# Minibinder design notes: flagellar assembly factor FliW

The target is flagellar assembly factor FliW, from Pseudomonadota.

Target sequence: MQAMTQQTTTAPASQTISDNQGASMMSEPMHSDVSHKDGATLTFNTRFGTVELREDRLLEFPQGLFGFRECTQFGLAKLPSVEGSPLLLLQCVNQPSIAFLVADPSQLGVDITKDDISEALAETSMSASDTQFLTILTLYDQGDSYYLTANLKAPVLINSANRTGQQFIFSNKSYSTQHKL

Starting binder sequence: MSKVIYLIILLAIYGMEGANKKKVLKMMKEAYKKLSEEEKEEMIEYLKENEEVLKKFAKDFVEDVLKNQ

Structure prediction before any mutation:
Amino acid sequence: MQAMTQQTTTAPASQTISDNQGASMMSEPMHSDVSHKDGATLTFNTRFGTVELREDRLLEFPQGLFGFRECTQFGLAKLPSVEGSPLLLLQCVNQPSIAFLVADPSQLGVDITKDDISEALAETSMSASDTQFLTILTLYDQGDSYYLTANLKAPVLINSANRTGQQFIFSNKSYSTQHKL
Amino acid sequence: MSKVIYLIILLAIYGMEGANKKKVLKMMKEAYKKLSEEEKEEMIEYLKENEEVLKKFAKDFVEDVLKNQ
Repeated sequence: MQAMTQQTTTAPASQTISDNQGASMMSEPMHSDVSHKDGATLTFNTRFGTVELREDRLLEFPQGLFGFRECTQFGLAKLPSVEGSPLLLLQCVNQPSIAFLVADPSQLGVDITKDDISEALAETSMSASDTQFLTILTLYDQGDSYYLTANLKAPVLINSANRTGQQFIFSNKSYSTQHKL
Repeated sequence: MSKVIYLIILLAIYGMEGANKKKVLKMMKEAYKKLSEEEKEEMIEYLKENEEVLKKFAKDFVEDVLKNQ
């Protein structure tokens, strides 16, 4: 005699989060609100406009980011209104009011040395072909202008092989946490 | 970093919620003036290709650059 239990269908989840709860850190996150779509995408109303994240491309950050340890799931998106910009948005999914402006440092004319890249790969057990380095950017109000800095000391590493991410601190002391662009 | 890319970054900041638009617009105008003629042609082509989206938040800048070509 056999008993069968079956789960027949699961409706797509919809979720709306409207409050900004993020705290400022050395790198200053951009706050956003979420509006949610059915199916394969999540929609966020960000300071740069509406972005969509594919659910099957979300990234797990088991240890969060420095100062944001509870932010454990992110999506990476292009800015919706400015094609060709080197800027990307690292949007927290589980705290939708939190997002970070990031960029590949090579697209900003700033390079991390091959030795430092090798250090990070060895210490995190990641391969070069699976790894994307991103710097977190901070916008500073300087009275009559703004300026933008990149945290070259503590980049975000994205592992495409398993869709995870982590923040890594280089041992090289010449890297600035506030490198002016 | 190329001067055209820098100006595109400023456009992104100009469209950011909460940015001081007067401040960023001043920076954008100064950055545009520093472009070479070749870089201005590149920027004009970029603005034309992205005109519809960029006018949603930067209409005056886009129109000023495109009308003076």

The structures and binding outcomes below were all computed, not measured, and any of them could be wrong.

## Helix 1 and the loop after it

The first candidate carried one swap, A12I, in the binder's helix 1. It was predicted to be highly damaging, so the starting design stayed as the parent, the best design so far. In the parent, Ala12 packed against the target's loop residue Val82. With Ile12 the model no longer placed the binder reliably, so its new contacts cannot be read. The extra bulk may have been hard to fit in this parent.

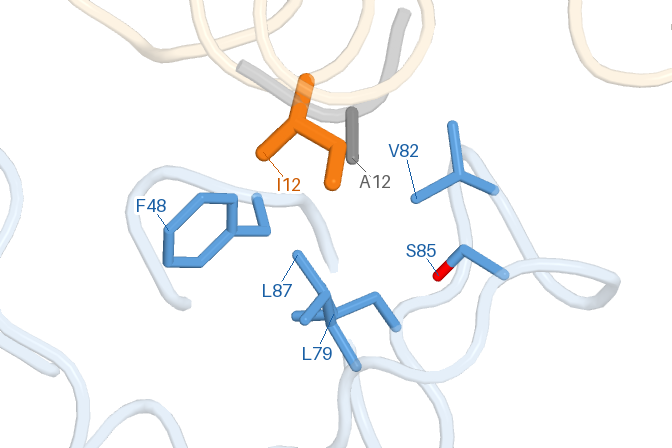
Close-up of A12I, with the old side chain in gray, the new one in orange and the target's Phe48, Leu79, Val82, Ser85 and Leu87 in blue. These views use one predicted model apiece and draw its polar contacts as dashes; the text goes by what most predictions agree on, which may be fewer bonds.

The next candidate combined I9V in helix 1 with E17Q and G18F in the following loop. It was a predicted loss, and the parent was kept. Ile9 had packed on the target's Pro86 and Leu87, whereas Val9 reached only Pro86. Glu17 had paired backbone to backbone with the target's Arg47; Gln17 still packed there but lost that pairing. Phe18 gained contact with Arg47 and Phe48, which Gly18 had scarcely met, while Met16 let go of Arg47 and Phe57 picked up Val82. The missing backbone hydrogen bonds may have mattered, but the three swaps cannot be separated.

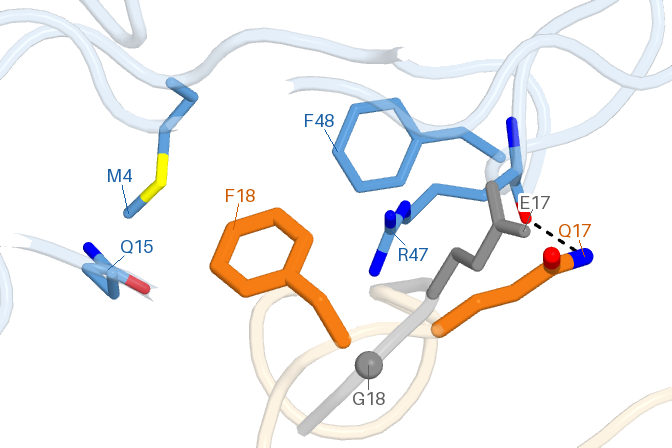
Close-up of G18F and E17Q, with the target's Met4, Gln15, Arg47 and Phe48.

Another candidate joined I8E in helix 1, E17A in the loop and L54I in helix 3. A large predicted loss followed, and none of the three was carried forward. In the parent, Ile8 lay against the target's Ser85, Glu17 held Arg47 and Leu54 only grazed Ser81. The candidate had no trustworthy pose to compare. One possible factor is that Glu8 brought a negative charge near the target's own Glu83, though the other two swaps may have contributed.

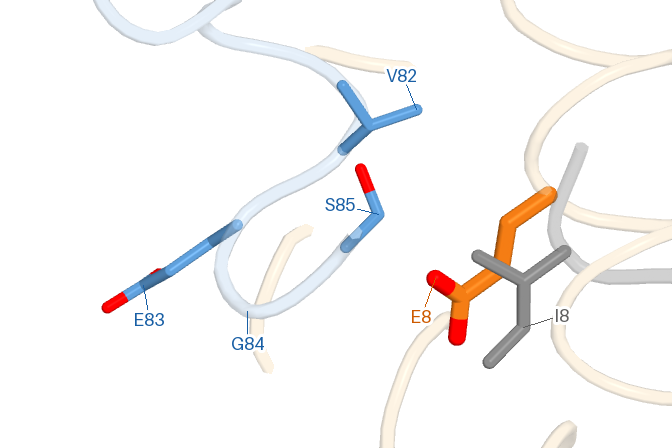
Close-up of I8E, with the target's Val82, Glu83, Gly84 and Ser85.

M16I in the loop then came with K33S in helix 2 and M43I in helix 3. This candidate was predicted to be damaging, and the parent stood. Met16 had covered the target's Arg47 and Phe48, but Ile16 kept only Phe48. Positions 33 and 43 had no steady target contact before or after. The shorter side chain at 16 is therefore a plausible cause, though not an isolated one.

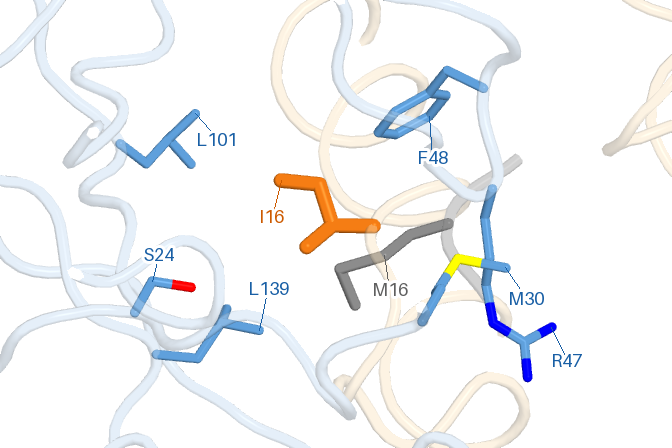
Close-up of M16I, with the target's Ser24, Met30, Arg47, Phe48, Leu101 and Leu139.

## Helix 2 at Tyr146, and helix 1 again

M27Q, a single swap in helix 2, was predicted to be advantageous and became the new parent. Met27 had packed on the target's strand residues Ser145 and Tyr146. Gln27 stayed against Ser145 and used its side chain to hydrogen-bond to the backbone of Tyr146, while the binder's Ile13 also came into contact with Tyr146. The polar side chain may have helped by meeting polar backbone that Met could not pair with.

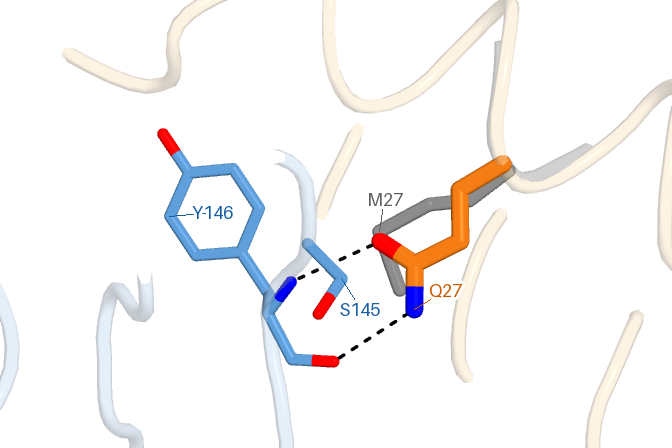
Close-up of M27Q, with the target's Ser145 and Tyr146.

A12I was tried again, alone, on this new parent. It brought a predicted loss, smaller than before, and Ala12 was retained. This time the pose was readable: where Ala12 had met only Val82, Ile12 packed on the target's Phe48, Leu79, Val82 and Leu87, and Lys23 gained contact with Gly143. These added contacts do not explain the loss.

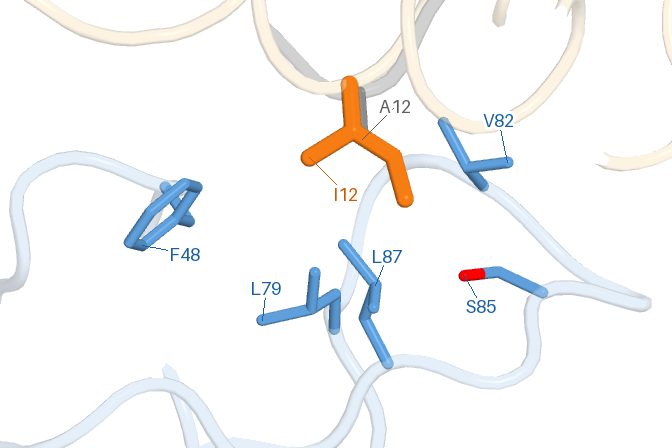
Close-up of A12I in the newer parent, with the target's Phe48, Leu79, Val82, Ser85 and Leu87.

The following candidate combined I5T in helix 1 with E49K and V53E in helix 3. The result was a predicted gain, and all three swaps passed into the new parent. Thr5 packed on the target's Pro86 just as Ile5 had. Position 49 had no steady contact with either residue, and Glu53 merely brushed Ser81, where Val53 had packed. The contacts do not account for the gain, and no single swap can be credited.

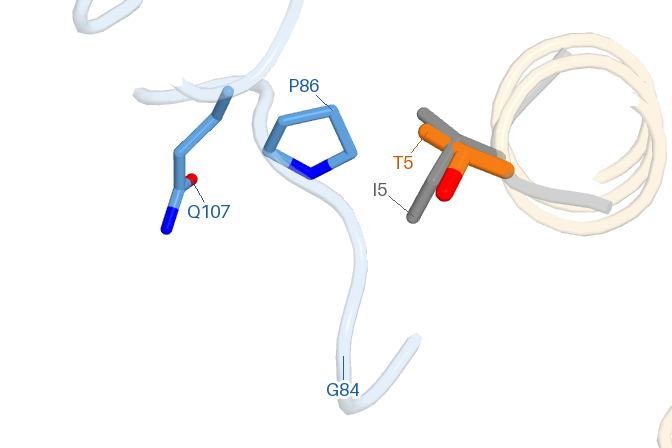
Close-up of I5T, with the target's Gly84, Pro86 and Gln107.

## The loop, helix 4 and the Arg47 contact

M16V and G18D in the loop were joined by Q27F in helix 2. Together they were predicted to be severely damaging, and the parent was left unchanged. There, Met16 covered the target's Arg47, Phe48 and Leu139, Gly18 sat close to Arg47 and Tyr146 without firm contact, and Gln27 held Ser145 and the Tyr146 backbone. The variant's pose was too uncertain to read. Val16 is smaller than Met16, so lost coverage is one possible reason among the three swaps.

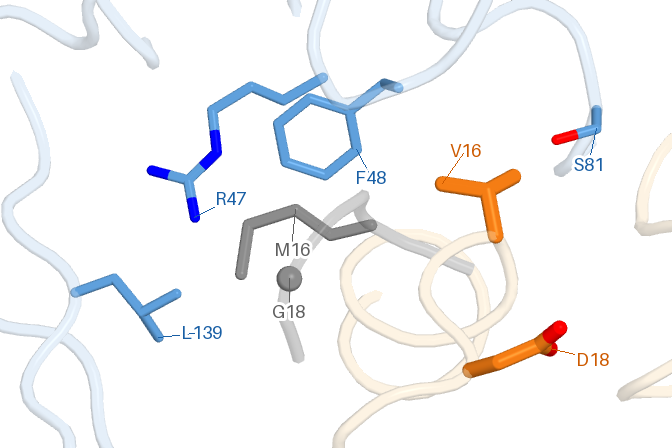
Close-up of M16V and G18D, with the target's Arg47, Phe48, Ser81 and Leu139.

E63D, alone in helix 4, was predicted to be tolerated, with essentially no change; the parent kept Glu63. Neither residue had steady contact with the target. The swap also preserved the negative charge, so a neutral result is unsurprising.

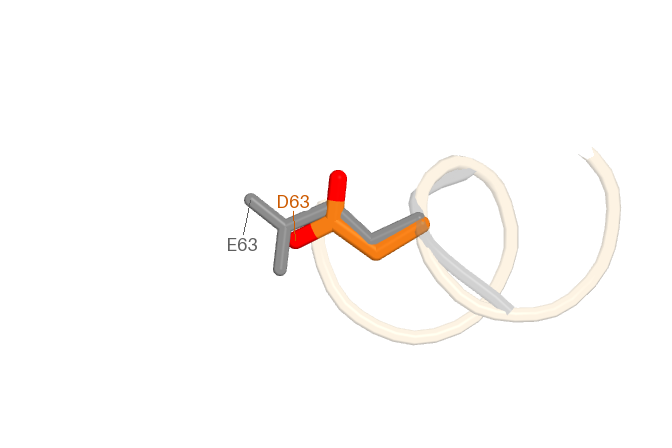
Close-up of E63D, with no target residue close enough to be drawn.

I9Q and L11I in helix 1 were then combined with E17F in the loop. The candidate was a predicted loss and was not adopted. Ile9 had packed on the target's Pro86 and Leu87, while Gln9 met Leu87 and Leu148. Leu11 had only skimmed Val82, and Ile11 made no steady contact. Phe17 preserved the backbone pairing and packing with Arg47. Polar Gln9 may be a poor match for this nonpolar surface, although the swaps were not tested apart.

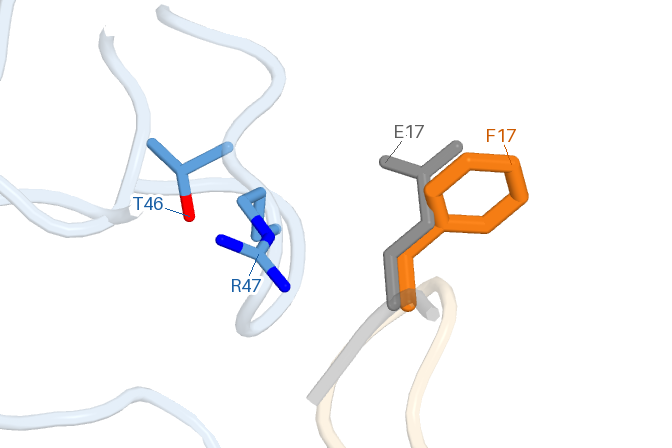
Close-up of E17F, with the target's Thr46 and Arg47.

## Helix 1 against Gly84 and Pro86, and the acidic Asp141 site

Next came I8K and A12I in helix 1, with L25Y in helix 2. This candidate was predicted to be advantageous, and all three swaps entered the new parent. Ile8 had packed on the target's Ser85; Lys8 instead hydrogen-bonded through its side chain to the Gly84 backbone and packed on Pro86. Ile12 replaced Ala12's single contact at Val82 with packing on Phe48, Leu79, Pro80, Pro86 and Leu87. Position 25 had no steady contact either way. Nearby, Ile9 gained Leu148, Tyr46 exchanged Glu83 for Val82 and Gly84, and Thr5 left Pro86. Lys8's positive charge may suit a surface that includes Glu83, but the gain belongs to the combination.

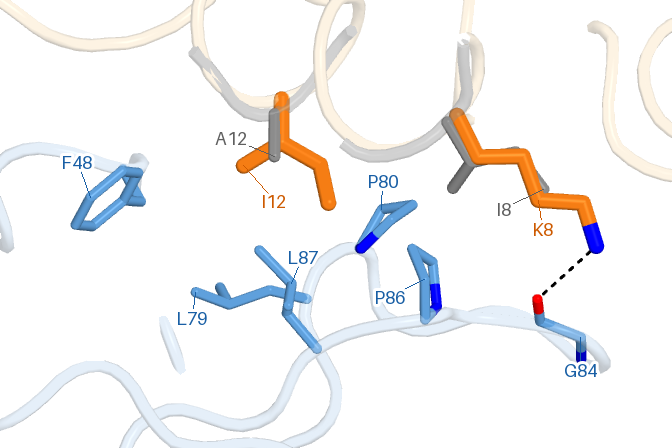
Close-up of A12I and I8K, with the target's Phe48, Leu79, Pro80, Gly84, Pro86 and Leu87.

G15D in helix 1, K23F in helix 2 and N50T in helix 3 formed another candidate. It was a large predicted loss, so the parent remained. Lys23 had formed a salt bridge with the target's Asp141, hydrogen-bonded to the Gly143 backbone and packed on Asp144, Ser145 and Tyr146. Gly15 had lain near Arg47, and Asn50 against Val82. The variant gave no dependable pose. Phe23 cannot supply the positive charge that paired with Asp141, a likely contributor that was not isolated.

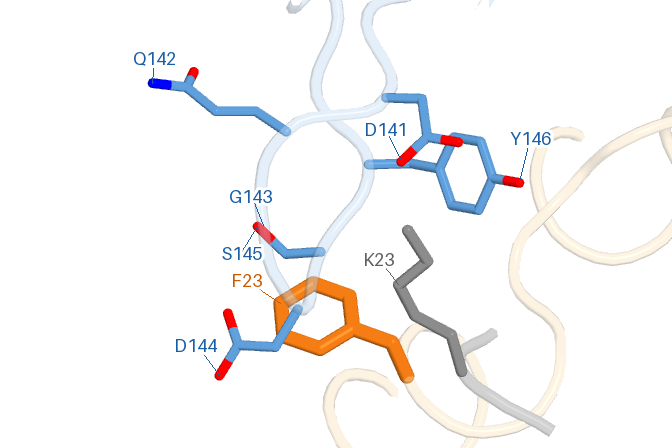
Close-up of K23F, with the target's Asp141, Gln142, Gly143, Asp144, Ser145 and Tyr146.

K8E and I9M in helix 1 were tried with K49E in helix 3. They were predicted to be strongly damaging, and the parent was kept. Glu8 lost the hydrogen bond to Gly84 and only lightly touched Gly84 and Pro86. Met9 kept Pro86, Leu87 and Leu148 and added Leu108. Lys49 had made a salt bridge with the target's Glu83, which Glu49 could not. Thr5 regained Pro86 and Asn50's side chain bonded to the Glu83 backbone, while Tyr46 lost Gly84. Placing two negative charges near Glu83 is a plausible cause.

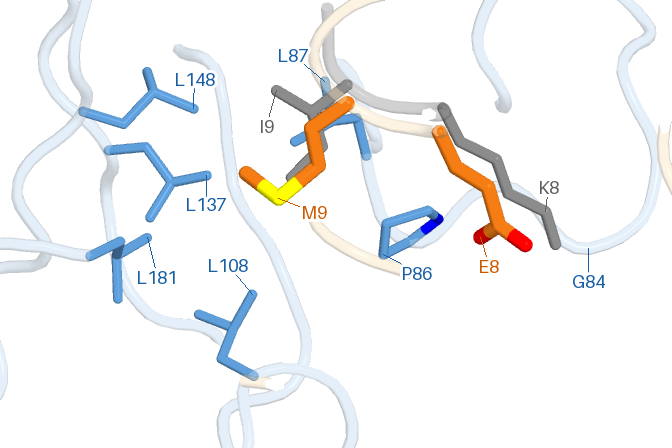
Close-up of I9M and K8E, with the target's Gly84, Pro86, Leu87, Leu108, Leu137, Leu148 and Leu181.

## The Tyr146 side and position 8

A19I in the loop, K33S in helix 2 and L47M in helix 3 were predicted to be tolerated together. The candidate was about level with the parent, which was retained. Ile19 packed on the target's Tyr146, which Ala19 had just skirted, while positions 33 and 47 stayed free of steady contact. Ile13 moved from Tyr146 to Leu148, Ile9 lost Leu148 and Tyr46 lost Gly84. These gains and losses may have offset one another.

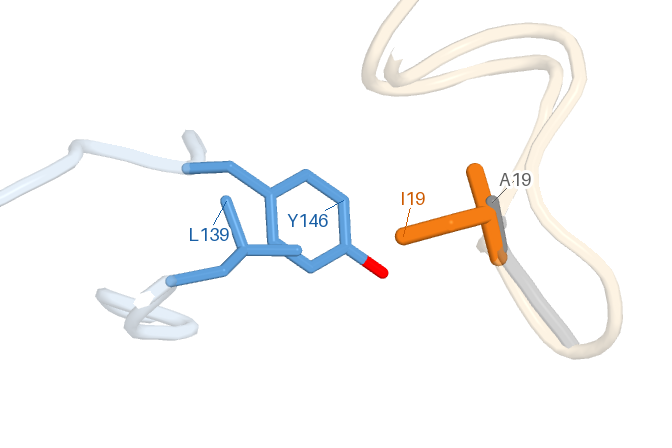
Close-up of A19I, with the target's Leu139 and Tyr146.

K8F was tested alone in helix 1. It was a predicted loss, and Lys8 stayed. Phe8 packed on the target's Pro80, Ser85 and Pro86 but gave up the side-chain hydrogen bond to the Gly84 backbone. Thr5 gained Pro86 and Tyr46 bonded to the Glu83 backbone, yet Ile9 lost Leu148, Ile12 lost Pro86 and Tyr46 lost Val82. Phe8 offers neither the charge nor the hydrogen bonding of Lys8, which may outweigh its added packing.

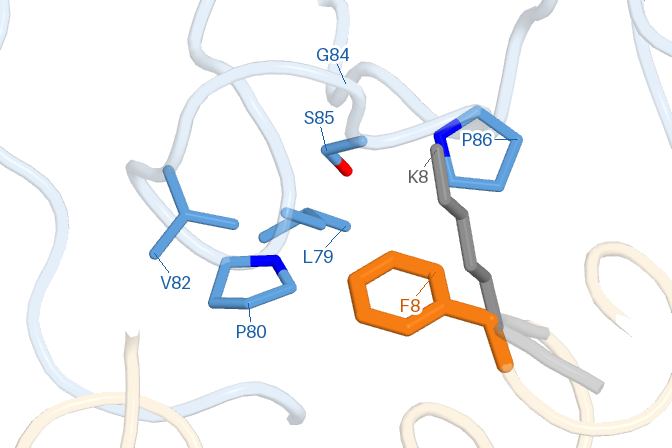
Close-up of K8F, with the target's Leu79, Pro80, Val82, Gly84, Ser85 and Pro86.

M1F at the binder's start, I13Y in helix 1 and Q27T in helix 2 made up a further candidate. A large loss was predicted, and none was adopted. Phe1 still packed on the target's Leu108 and Leu181 but lost Met1's backbone pairing with Leu108. Ile13 had packed on Leu139 and Tyr146; Tyr13 reached Leu101, Thr138, Leu139 and Leu148 and bonded to the backbones of Leu137 and Thr138. Thr27 kept the bond to the Tyr146 backbone but lost Ser145. The whole pose shifted: Tyr6 engaged Leu148 and Thr5 met Pro86, while Lys8 lost Gly84 and Pro86 and Ile9 lost Pro86. Tyr13's larger size may have forced the shift.

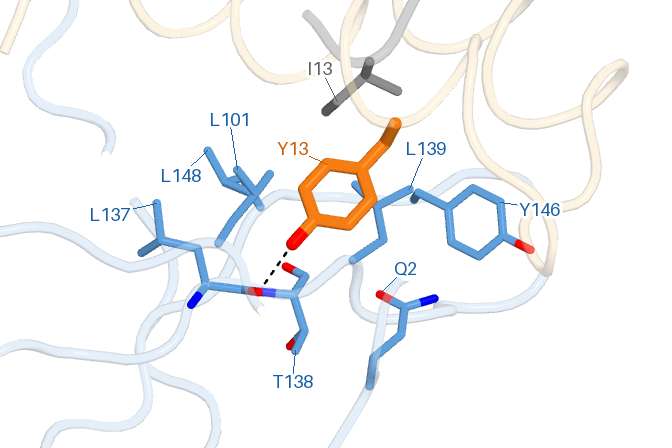
Close-up of I13Y, with the target's Gln2, Leu101, Leu137, Thr138, Leu139, Tyr146 and Leu148.

Q27V, a lone swap in helix 2, was predicted to be neutral, and the parent kept Gln27. Val27 packed on the target's Tyr146 but lost Ser145 and the hydrogen bond to the Tyr146 backbone. Asn20's backbone also lost its bond to Tyr146. In return, Tyr6 bonded to that residue's backbone, Leu10 packed on it, and Asn50 bonded to the Glu83 backbone. These new contacts may have compensated, so the Gln27 hydrogen bond does not look essential.

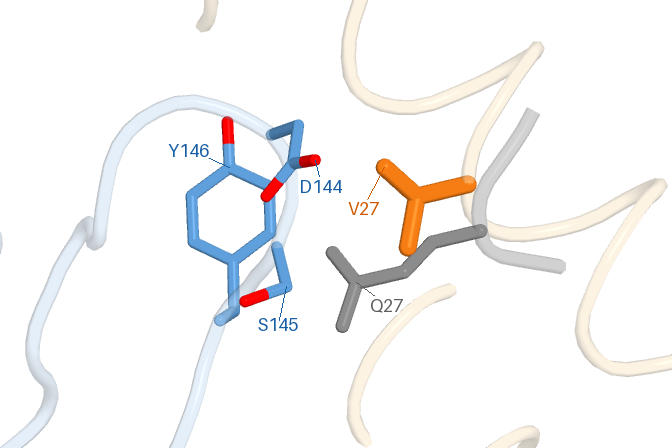
Close-up of Q27V, with the target's Asp144, Ser145 and Tyr146.

## The final design

The overall best was the parent that had taken on I8K, A12I and L25Y, after M27Q and then I5T, E49K and V53E. It was predicted to be a large improvement over the starting design.

Final binder sequence: MSKVTYLKILLIIYGMEGANKKKVYKQMKEAYKKLSEEEKEEMIEYLKKNEEELKKFAKDFVEDVLKNQ

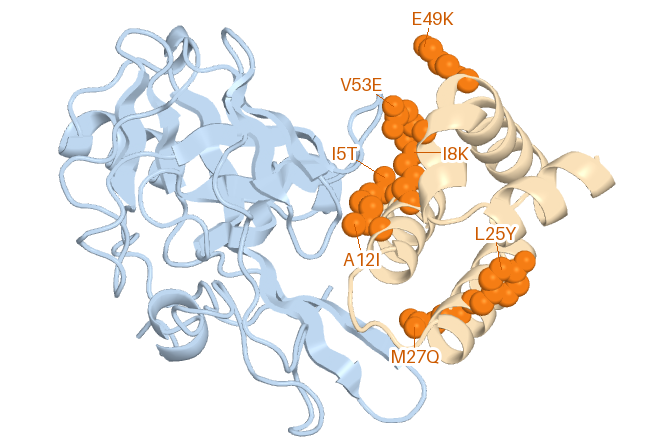
The whole final complex, with the target in pale blue, the binder in pale orange and the side chains that differ from the start as orange spheres.

## What this target wants from a binder

The predictions favor a nonpolar helix 1 face at positions 9, 12 and 13, set against the target's Phe48, Leu79, Pro86, Leu87, Leu139 and Tyr146. Ile9 is the safest choice on this evidence, as every candidate that changed it fell behind, though always with other swaps. Ile12 appeared in the best design, but it was predicted to be damaging alone in two earlier parents, so its value depends on context. Tyr13 is best avoided, with the caution that it was tested only in company.

At position 8, the predictions favor Lys, which can reach the Gly84 backbone. Phe8 was worse on its own, and Glu8 appeared only in candidates with large losses. Lys49 can pair with the target's Glu83, so negative charge near that residue is a risk.

In the loop, Met16 covers Arg47 and Phe48, and the shorter Ile and Val both came with losses. Position 17 matters at least partly through its backbone pairing with Arg47, but keeping that pairing did not rescue the candidate with Phe17. In helix 2, Lys23 suits the acidic site at Asp141, and replacing it with Phe is a poor bet. Position 27 is more forgiving: Gln was favored over Met, yet Val was predicted to do about as well.